# What an acyl carrier protein asks of an antibody

The target is a putative acyl carrier protein from *Clostridium perfringens*. Proteins of this family carry growing fatty acid chains between enzymes.

Target: MNSDIMKRVINILSNNERFKSSEVNYDLNLIKDLGFDSLDIMKFIVELEDEFNIMFEPEELEYENIINIKNLCDLINSKII

The binder is an antibody Fv with a heavy chain (HC) and a light chain (LC), each numbered sequentially from its first residue.

Starting design, HC then LC: VH: QVQLVQSGAEVKKPGSSVKVSCKASGGIYSLFLVSWVRQAPGQGLEWMGWILRIFDTTNYAQKFQGRVIITADESSNTAYMELNSLKSEDTAVYYCAKPSLSGRMRLRDLLLGGMEIWGQGTMVTVSS VL: DIVLTQTPLSLPVSLGDQASISCRSSQSLDDSNGDTSLHWYLQKPGQSPKLLIYKVSNRASGVPDRFSGSGSGTDFTLKISRVEAEDLGVYFCSQTSLDAPGTFGAGTKLELK

In silico complex, binder last:
């Protein structure tokens, strides 16, 4: 469940040259650790909706839910179930 | 039903700036994505850029990069377009526009869909 | 920038005629998901543009079924099966992308003969 979601999220991130999969941890921050700008984050959200076949509600697209990989995986898990 | 109401017509001198407002009536996410489009007299439509509420992401057409600033203020439910270093060829009607939010729309569909809701337009005349 | 070329630029019609407007893009608008973000707008004199068709063939809310869109790749068509007086005005095709604001065609003026 969480490990499968985490693996799929990491696979999407692996297309970004700033990401090194050997540095994976649940506290990974898209802005501080990967240097994503807001356009990078928007495109990432689009890819997540496609990968998991889910629809995020606008209120779910908050800073704290999105930038931290643990929180993001938890949010995705809540949308699948 | 959401409406977009824009600020009134403006007459500006070359070299100055204009800031057009676009106030949304209605729900909490009425300004989630707002686009700006202009139309010079007798001419077609021209995209300027958009703002997305997700971390105030902006995207500008290359022609306007460096001269346009698009912002949004959620407390007043108002979006703004500021165009700097005005020239006579910037004389146009300026529109704000947004997609119709359905609440179960994927972000891809929102970003790549058409603009269903338009403001009434703001005439900006640049003359000496 | 993606250039959209509309033909004709002026289309004289009689009421009740069928009308067909072409939009050709400088590059394919098909994405890897099979989505094609090509839209059609009508602008009547003195009014804001109105969305008619989004993503090639989907009618916007309240748009009569006499309007239909079709096409793929670089070639797109808007058809009006039976022109009514309220259909007169300028028609624009438009494309959108995830990376940049979209572009518009130059417009096609639908007018009475």
């Amino acid at each position: 469940m969480n490990s499968d979601i985490m693996k799929r999220v990491i696979n999407i991130l692996s297309n970004n040259e700033r990401f090194k999969s050997s540095e994976v941890n649940y506290d990974l921050n898209l802005i501080k650790d990967l240097g994503f700008d807001s356009l990078d984050i928007m495109k990432f959200i689009v890819e997540l909706e496609d990968e998991f076949n889910i629809m995020f509600e606008p209120e779910e697209l908050e800073y704290e839910n999105i930038i931290n990989i643990k929180n993001l995986c938890d949010l995705i898990n809540s949308k699948i179930i | 039903q959401v409406q977009l109401v824009q600020s009134g017509a403006e007459v500006k001198k070359p070299g100055s700036s204009v800031k057009v407002s676009c106030k949304a009536s209605g729900g909490i996410y009425s300004l989630f994505l707002v686009s700006w489009v202009r139309q010079a007299p007798g001419q077609g439509l021209e995209w300027m850029g958009w703002i997305l509420r997700i971390f105030d992401t902006t995207n500008y057409a290359q022609k306007f990069q460096g001269r346009v600033i698009i912002t949004a203020d959620e407390s007043s439910n108002t979006a703004y377009m500021e165009l700097n270093s005005l020239k006579s060829e910037d004389t146009a009607v300026y529109y704000c526009a947004k997609p119709s939010l359905s609440g179960r729309m994927r972000l891809r569909d929102l970003l790549l869909g058409g603009m269903e809701i338009w403001g009434q337009g703001t005439m900006v005349t640049v003359s000496s | 920038d993606i250039v959209l070329t509309q033909t004709p630029l002026s289309l004289p019609v009689s009421l009740g005629d069928q009308a067909s407007i072409s939009c050709r893009s400088s590059q394919s608008l098909d994405d890897s998901n099979g989505d094609t973000s090509l839209h059609w707008y009508l602008q009547k004199p003195g009014q804001s543009p109105k969305l008619l068709i989004y993503k090639v063939s989907n009618r916007a809310s309240g748009v009569p079924d006499r309007f239909s869109g079709s096409g793929s790749g670089t070639d797109f068509t808007l058809k009006i099966s039976r022109v009514e007086a309220e259909d007169l005005g300028v028609y624009f095709c438009s494309q959108t992308s995830l990376d940049a604001p979209g572009t518009f065609g130059a417009g096609t003026k639908l007018e009475l003969k």

The structures here are models, and the binding effects are predictions scored from those models, not measurements.

The modelled antibody sits across target helices and the short loop at Asn53 to Met55. The surface mixes greasy residues with acidic ones. In CDR-H2, HC Leu52, Ile54 and Phe55 cover greasy side chains, while Thr57 hydrogen-bonds to target Ser38. In CDR-H3, HC Arg106 and Arg108 both form salt bridges with target Asp50, Leu111 rests on target Met42, and Leu107 adds a backbone hydrogen bond to target Glu49. On the other chain, LC Asp99 pairs with target Lys43.

Each mutant below is compared with the template, meaning the best-predicted design at that point.

## HC Asn29, Ala106 and Asn111

Problem: What happens with asparagine in place of HC Tyr29, alanine in place of HC Arg106 and asparagine in place of HC Leu111? Tyr29 (CDR-H1) touches target Pro58 and Glu59. Arg106 pairs with target Asp50 and lies on Met55, and Leu111 covers target Met42.

Solution: The mutant is predicted to weaken binding greatly, and the template stays. The model no longer places these side chains with confidence, so there are no new contacts to read. Losing the positive charge opposite Asp50 probably hurts, but the three swaps can't be separated.

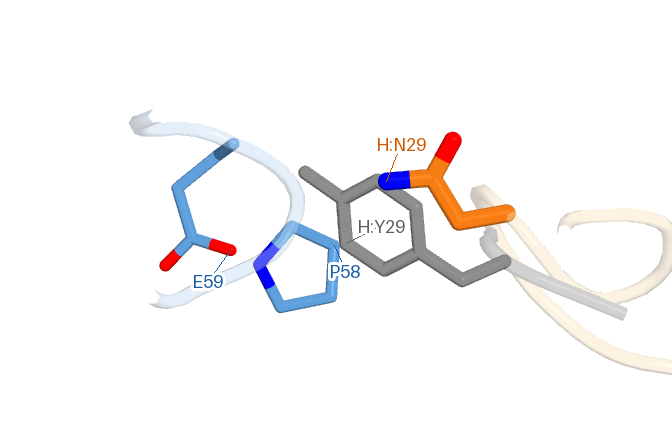
HC asparagine in place of Tyr29 near target Pro58 and Glu59, with the old side chain gray, the new one orange and the target blue. In every panel, a dashed line is a polar contact in that particular model; the description keeps to bonds found in a majority of the models.

## HC Ile32, Ile105 and His106

Problem: Can isoleucine replace both HC Phe32 and HC Met105 while histidine replaces HC Arg106? Phe32 (CDR-H1) rests on target Pro58, Met105 only grazes target Met55, and Arg106 has its salt bridge with Asp50 and its contact with Met55.

Solution: This combination is predicted to be deleterious, so the template is kept. Ile32 and Ile105 hold their old contacts. His106 stays on Met55 and hydrogen-bonds to the backbone of target Ile54, but the salt bridge is gone. HC Tyr29, Ile54 and Phe55 each lose a contact too. Histidine is mostly uncharged at neutral pH, which may make it a poorer partner for Asp50.

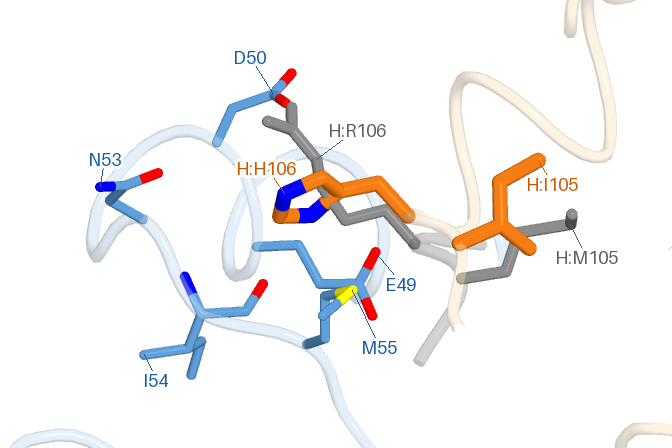
HC histidine in place of Arg106 and isoleucine in place of Met105, near target Glu49, Asp50, Asn53, Ile54 and Met55.

## HC Tyr32 and Leu55, LC Val101

Problem: What do tyrosine in place of HC Phe32, leucine in place of HC Phe55 and valine in place of LC Pro101 do together? Phe32 touches target Pro58. Phe55 spreads over target Ile41, Glu62, Tyr63 and Ile67, and LC Pro101 has no steady contact.

Solution: The trio is predicted to strengthen binding and becomes the new template. Tyr32 keeps Pro58, Leu55 moves to target Met42, and HC Trp50 joins it there. Val101 still touches nothing steadily. HC Tyr29 and Ile54 lose contacts, and HC Arg104 comes near the like-charged target Lys79. With contacts traded both ways, the model doesn't show which swap helps.

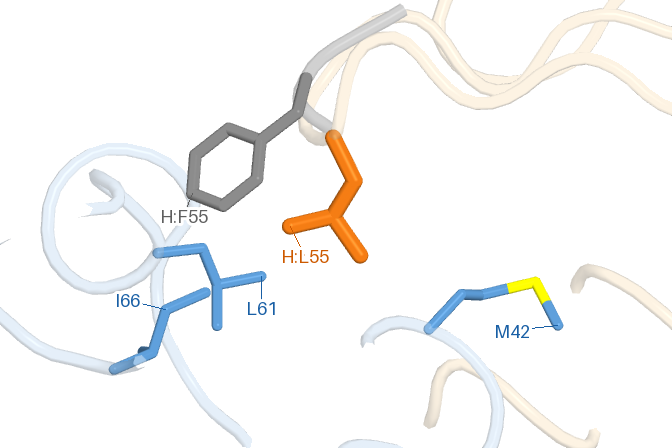
HC leucine in place of Phe55, near target Met42, Leu61 and Ile66.

## HC Asp108 and Met111, LC Tyr33

Problem: Does the site accept aspartate in place of HC Arg108, methionine in place of HC Leu111 and tyrosine in place of LC Asn33? Arg108 touches target Val46 and forms a salt bridge with Asp50. Leu111 covers Met42, and Asn33 (CDR-L1) just reaches Asp50.

Solution: It is predicted to weaken binding severely, and the template is unchanged. No reliable placement survives for the new side chains. Aspartate would put a negative charge near Asp50, a likely source of repulsion, though the other two swaps may contribute.

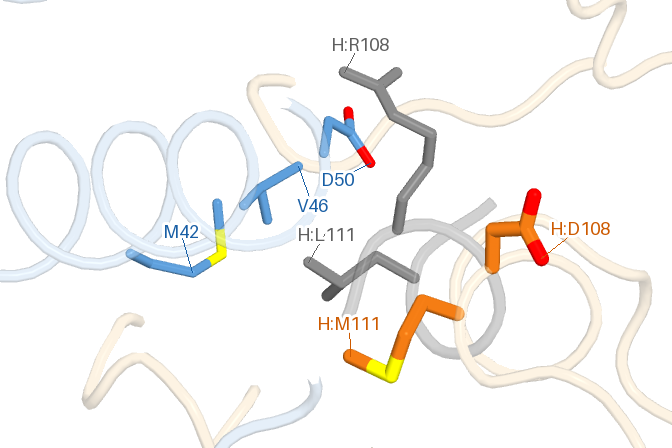
HC aspartate in place of Arg108 and methionine in place of Leu111, near target Met42, Val46 and Asp50.

## HC Glu106

Problem: What if only the charge at one CDR-H3 position flips, with glutamate in place of HC Arg106? The arginine holds target Asp50 by a salt bridge and rests on Met55.

Solution: This single swap is predicted to be strongly deleterious, and the template carries on as before. The model loses confidence in the interface. Like charges repel, so a glutamate facing Asp50 is the probable cause.

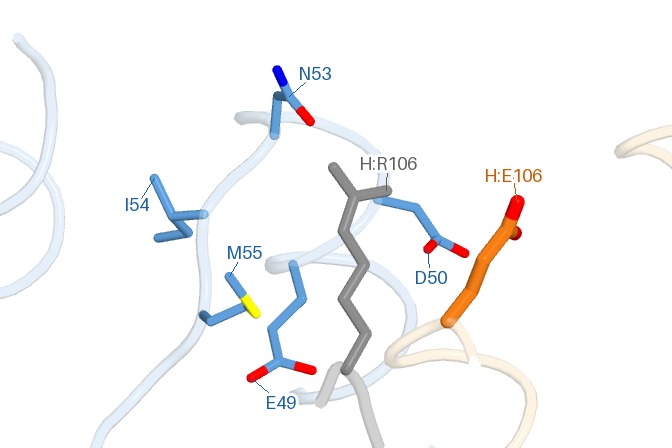
HC glutamate in place of Arg106, near target Glu49, Asp50, Asn53, Ile54 and Met55.

## HC Lys106

Problem: How does lysine in place of HC Arg106 compare, when the charge stays but the side chain changes? The arginine's contacts are again Asp50 and Met55 on the target.

Solution: The lysine is predicted to be beneficial, and this mutant is the template from here on. Lys106 lies against target Glu49 and Asn53 and hydrogen-bonds to Asn53, without the Asp50 salt bridge in this model. HC Tyr29, Leu55 and Asn59 gain contacts with target Pro58, Leu61 and Leu39, while Thr57 loses its hydrogen bond to Ser38. Lysine keeps a positive charge in an acidic area, but why it beats arginine is less clear.

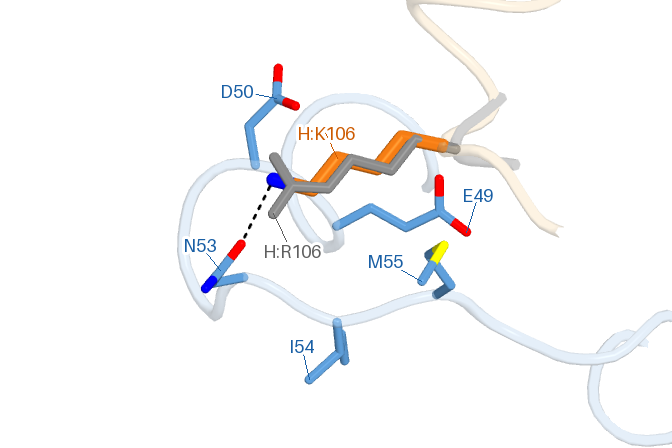
HC lysine in place of Arg106, near target Glu49, Asp50, Asn53, Ile54 and Met55.

## HC Val54, Val57 and Gly104

Problem: Can valine replace HC Ile54 and HC Thr57 while glycine replaces HC Arg104? Ile54 touches target Pro58 and Leu61, Thr57 touches Ser38 and Leu39, and Arg104 rests on Met55 and pairs with target Glu57.

Solution: The set is predicted to be neutral, so the template holds. Val54 keeps both contacts and Val57 adds Met42. Gly104 gives up the salt bridge and only skims Met55, while HC Trp50 and Asn59 lose Leu39. Gains and losses may cancel.

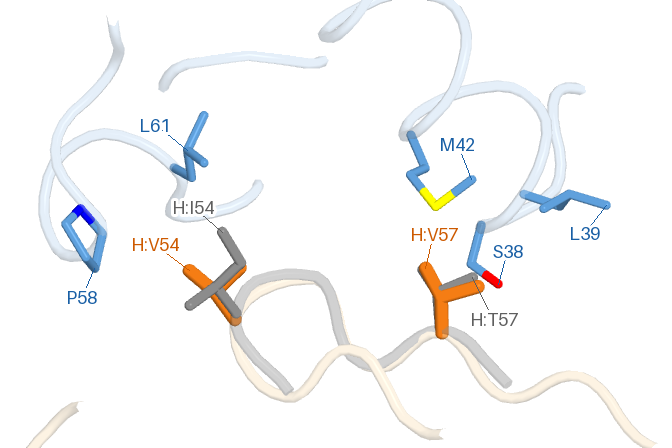
HC valine in place of Thr57 and of Ile54, near target Ser38, Leu39, Met42, Pro58 and Leu61.

## HC Lys104 and Arg106, LC Ile98

Problem: What follows from lysine in place of HC Arg104, arginine in place of HC Lys106 and isoleucine in place of LC Leu98? Arg104 contacts target Met55 and Glu57, Lys106 contacts Glu49 and Asn53, and Leu98 (CDR-L3) covers target Lys43 and Val46.

Solution: The mutant is predicted to weaken binding, and the template remains. Lys104 keeps the Glu57 salt bridge but loses Met55. Arg106 regains Asp50 and Met55 and still bonds to Asn53. Ile98 makes only glancing contact, and HC Tyr29 and Ile54 both lose Pro58. The result fits the earlier preference for lysine at 106, but doesn't isolate it.

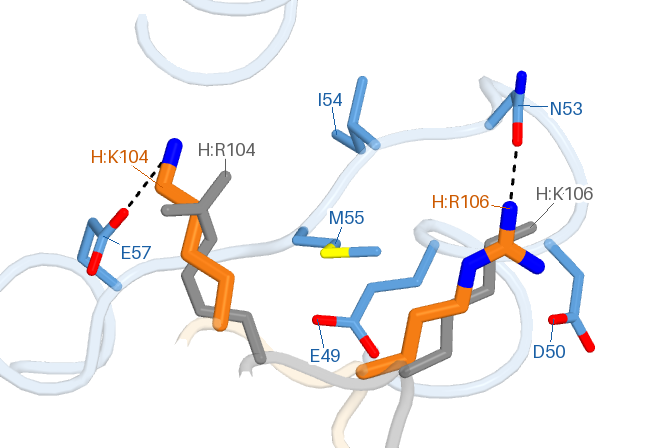
HC arginine in place of Lys106 and lysine in place of Arg104, near target Glu49, Asp50, Asn53, Ile54, Met55 and Glu57.

## HC Ser106

Problem: Is a small polar residue enough, with serine in place of HC Lys106? The lysine touches target Glu49 and Asn53 and hydrogen-bonds to Asn53.

Solution: Serine is predicted to be deleterious here, so the template isn't replaced. It hardly reaches Glu49 and Met55. HC Leu55 shifts from Met42 and Leu61 towards Ser38, Ile41 and Tyr63, and HC Ile54 loses Pro58. Serine is short and uncharged, which probably explains the drop.

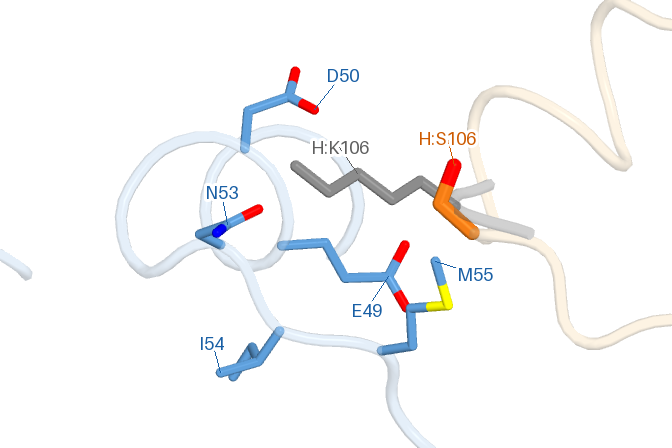
HC serine in place of Lys106, near target Glu49, Asp50, Asn53, Ile54 and Met55.

## LC Glu99

Problem: Does a longer acid change anything, with glutamate in place of LC Asp99? The aspartate, in CDR-L3, forms a salt bridge with target Lys43.

Solution: The swap is predicted to be neutral, and the template stands. Glu99 makes the same salt bridge, as its matching negative charge would suggest.

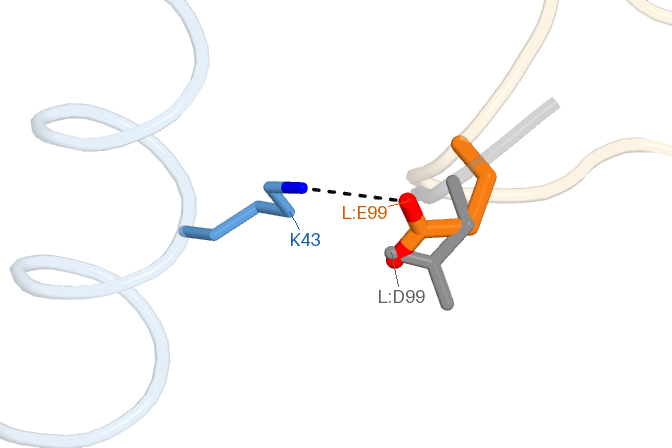
LC glutamate in place of Asp99, near target Lys43.

## HC Phe55, Phe59 and Met104

Problem: Can more greasy surface help, with phenylalanine in place of HC Leu55 and HC Asn59, and methionine in place of HC Arg104? Leu55 covers target Met42 and Leu61, Asn59 touches Leu39, and Arg104 contacts Met55 and Glu57.

Solution: Binding is predicted to stay about the same, leaving the template in place. Phe55 turns to target Ile41, Glu62, Tyr63 and Ile66, Phe59 finds no steady contact, and Met104 keeps Met55 and Glu57 without a salt bridge. At 55, one greasy patch is seemingly exchanged for another.

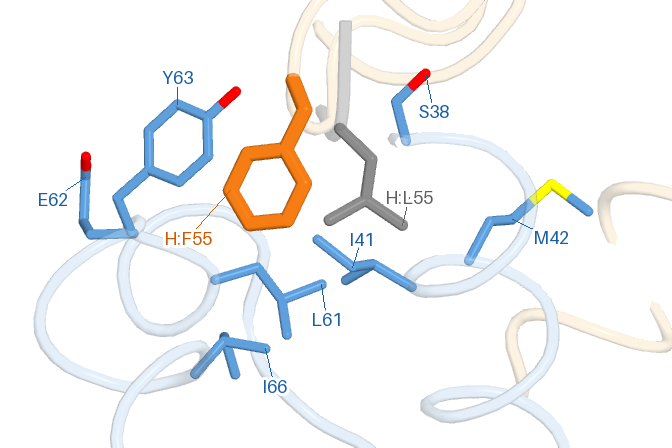
HC phenylalanine in place of Leu55, near target Ser38, Ile41, Met42, Leu61, Glu62, Tyr63 and Ile66.

## HC Phe32

Problem: Does the hydroxyl matter, with phenylalanine in place of HC Tyr32? The tyrosine has only slight contact with target Pro58.

Solution: The change is predicted to be neutral, and the template is retained. Phe32 sits more firmly on Pro58, and HC Thr57 regains its hydrogen bond to the backbone of Ser38. Both side chains are aromatic, so the hydroxyl probably adds little.

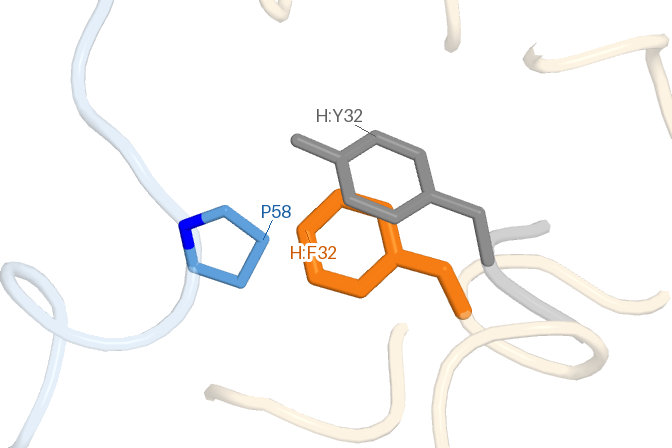
HC phenylalanine in place of Tyr32, near target Pro58.

## HC Ser29, Arg106 and Leu108

Problem: What do serine in place of HC Tyr29, arginine in place of HC Lys106 and leucine in place of HC Arg108 do? Tyr29 touches target Pro58, Lys106 contacts Glu49 and Asn53, and Arg108 contacts Val46 and pairs with Asp50.

Solution: Together they are predicted to weaken binding by a wide margin, and the template is kept. The modelled placement is again unreliable. Leucine cannot pair with Asp50's charge, a likely part of the loss, though the swaps came together.

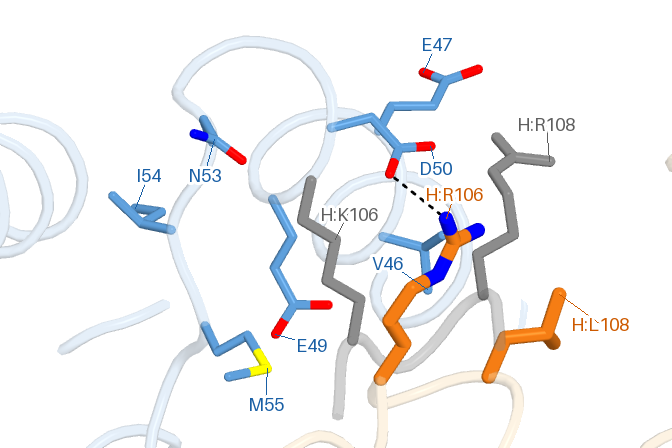
HC arginine in place of Lys106 and leucine in place of Arg108, near target Val46, Glu47, Glu49, Asp50, Asn53, Ile54 and Met55.

## HC Lys29 and Thr54, LC Ile98

Problem: How much is lost with lysine in place of HC Tyr29, threonine in place of HC Ile54 and isoleucine in place of LC Leu98? The old residues touch target Pro58; Pro58 and Leu61; and Lys43 and Val46, in that order.

Solution: The mutant is predicted to be neutral, so the template continues. Lys29 has no steady contact, Thr54 keeps only Pro58, and Ile98 keeps only Lys43. Several contacts vanish without a predicted cost, which the model doesn't explain.

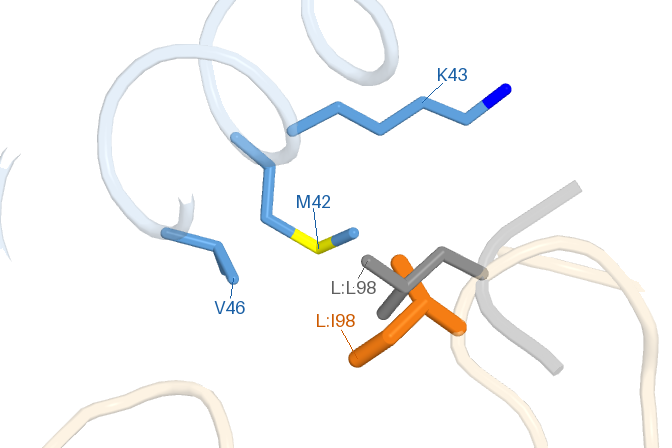
LC isoleucine in place of Leu98, near target Met42, Lys43 and Val46.

## HC Glu29, Tyr101 and Gly104

Problem: What comes of glutamate in place of HC Tyr29, tyrosine in place of HC Leu101 and glycine in place of HC Arg104? Tyr29 touches target Pro58, Leu101 (CDR-H3) has no steady contact, and Arg104 contacts Met55 and pairs with Glu57.

Solution: This trio is predicted to strengthen binding, and it takes over as the template. Glu29 touches nothing steadily, Tyr101 brushes Pro58, and Gly104 brushes Met55. Meanwhile HC Lys106 gains a salt bridge with Asp50. That pairing of opposite charges may help, but no single swap can be credited.

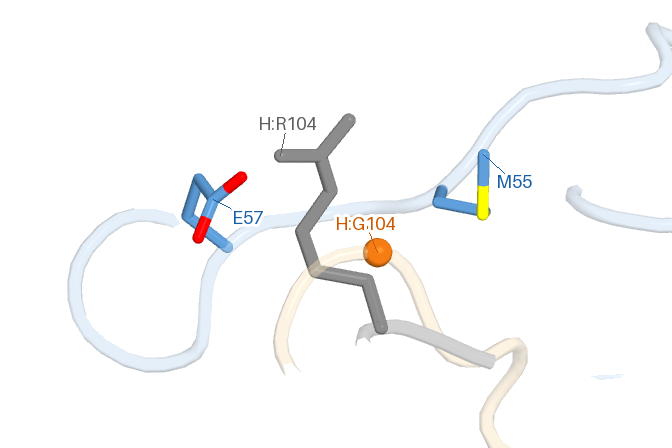
HC glycine in place of Arg104, near target Met55 and Glu57.

## HC Leu54 and Tyr57, LC Gln98

Problem: Is there room for leucine in place of HC Ile54, tyrosine in place of HC Thr57 and glutamine in place of LC Leu98? Ile54 touches target Pro58 and Leu61. Thr57 touches Ser38 and Leu39 and hydrogen-bonds to Ser38's backbone, and Leu98 covers Val46.

Solution: The combination is predicted to be very deleterious, and the template is untouched. Leu54 loses Leu61, Tyr57 adds Met42 but loses the hydrogen bond, and Gln98 has only faint contact. HC Arg108 also loses its salt bridge with Asp50. The bulk of tyrosine may disturb the fit, though the other swaps could share the blame.

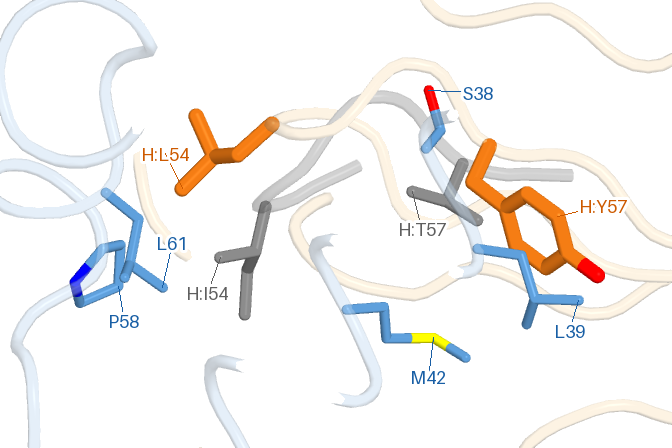
HC tyrosine in place of Thr57 and leucine in place of Ile54, near target Ser38, Leu39, Met42, Pro58 and Leu61.

## HC Lys28, Val54 and Val57

Problem: Do lysine in place of HC Ile28 and valine in place of HC Ile54 and HC Thr57 matter? Ile28 has no steady contact, while Ile54 and Thr57 have the contacts just described.

Solution: They are predicted to be neutral overall, so the template is final. Lys28 still touches nothing steadily, Val54 keeps Pro58 and Leu61, and Val57 trades its hydrogen bond for contact with Met42. Valine is close in size to both residues it replaces, which may be why it is tolerated.

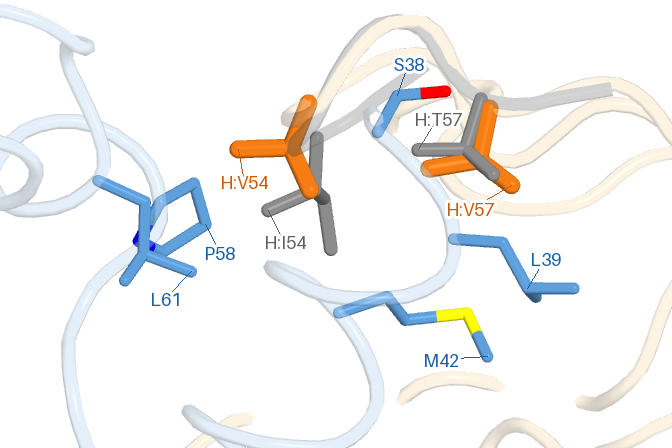
HC valine in place of Thr57 and of Ile54, near target Ser38, Leu39, Met42, Pro58 and Leu61.

## The final design

The best-predicted design carries HC Glu29, Tyr32, Leu55, Tyr101, Gly104 and Lys106, plus LC Val101. It is predicted to bind far more strongly than the starting design.

Final design, HC then LC: VH: QVQLVQSGAEVKKPGSSVKVSCKASGGIESLYLVSWVRQAPGQGLEWMGWILRILDTTNYAQKFQGRVIITADESSNTAYMELNSLKSEDTAVYYCAKPSYSGGMKLRDLLLGGMEIWGQGTMVTVSS VL: DIVLTQTPLSLPVSLGDQASISCRSSQSLDDSNGDTSLHWYLQKPGQSPKLLIYKVSNRASGVPDRFSGSGSGTDFTLKISRVEAEDLGVYFCSQTSLDAVGTFGAGTKLELK

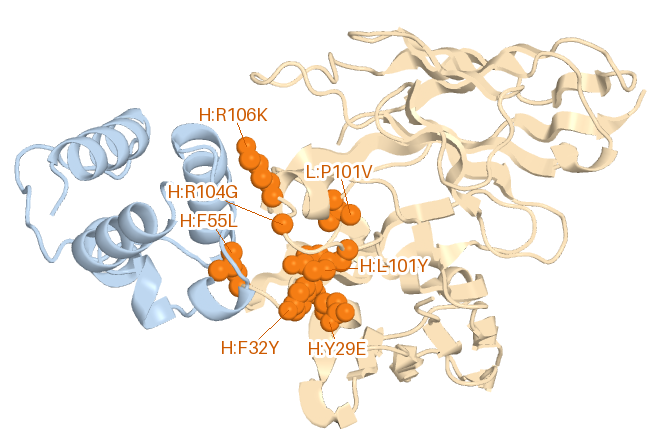
The whole final complex, with the target pale blue, the binder pale orange and the side chains that differ from the start as orange spheres.

## What this target wants from a binder

The predictions favor positive charge in CDR-H3 facing target Asp50. At HC 106, lysine is favored over arginine, serine is weaker and glutamate is much worse. Arginine at HC 108 looks equally important, since both mutants that lose it fall far, though always alongside other swaps.

Around this charged center, the predictions favor greasy side chains. Leucine suits HC 55, and phenylalanine seems tolerated. Isoleucine or valine suits HC 54. HC 57 appears to want something compact, such as threonine or valine, and tyrosine there is a risk. An aromatic ring at HC 32 serves well with or without its hydroxyl. HC Leu52, Leu107 and Leu111 also carry contacts; the first two are never varied, and Leu111 is never tested alone.

On the light chain, an acid at 99 pairs with target Lys43, and either length will do. Leucine at 98 is a sensible default, with the evidence on isoleucine mixed.

HC 29 and 104 look freer: each loses its main contacts in a mutant predicted to improve. Above all, avoid placing negative charge opposite Asp50.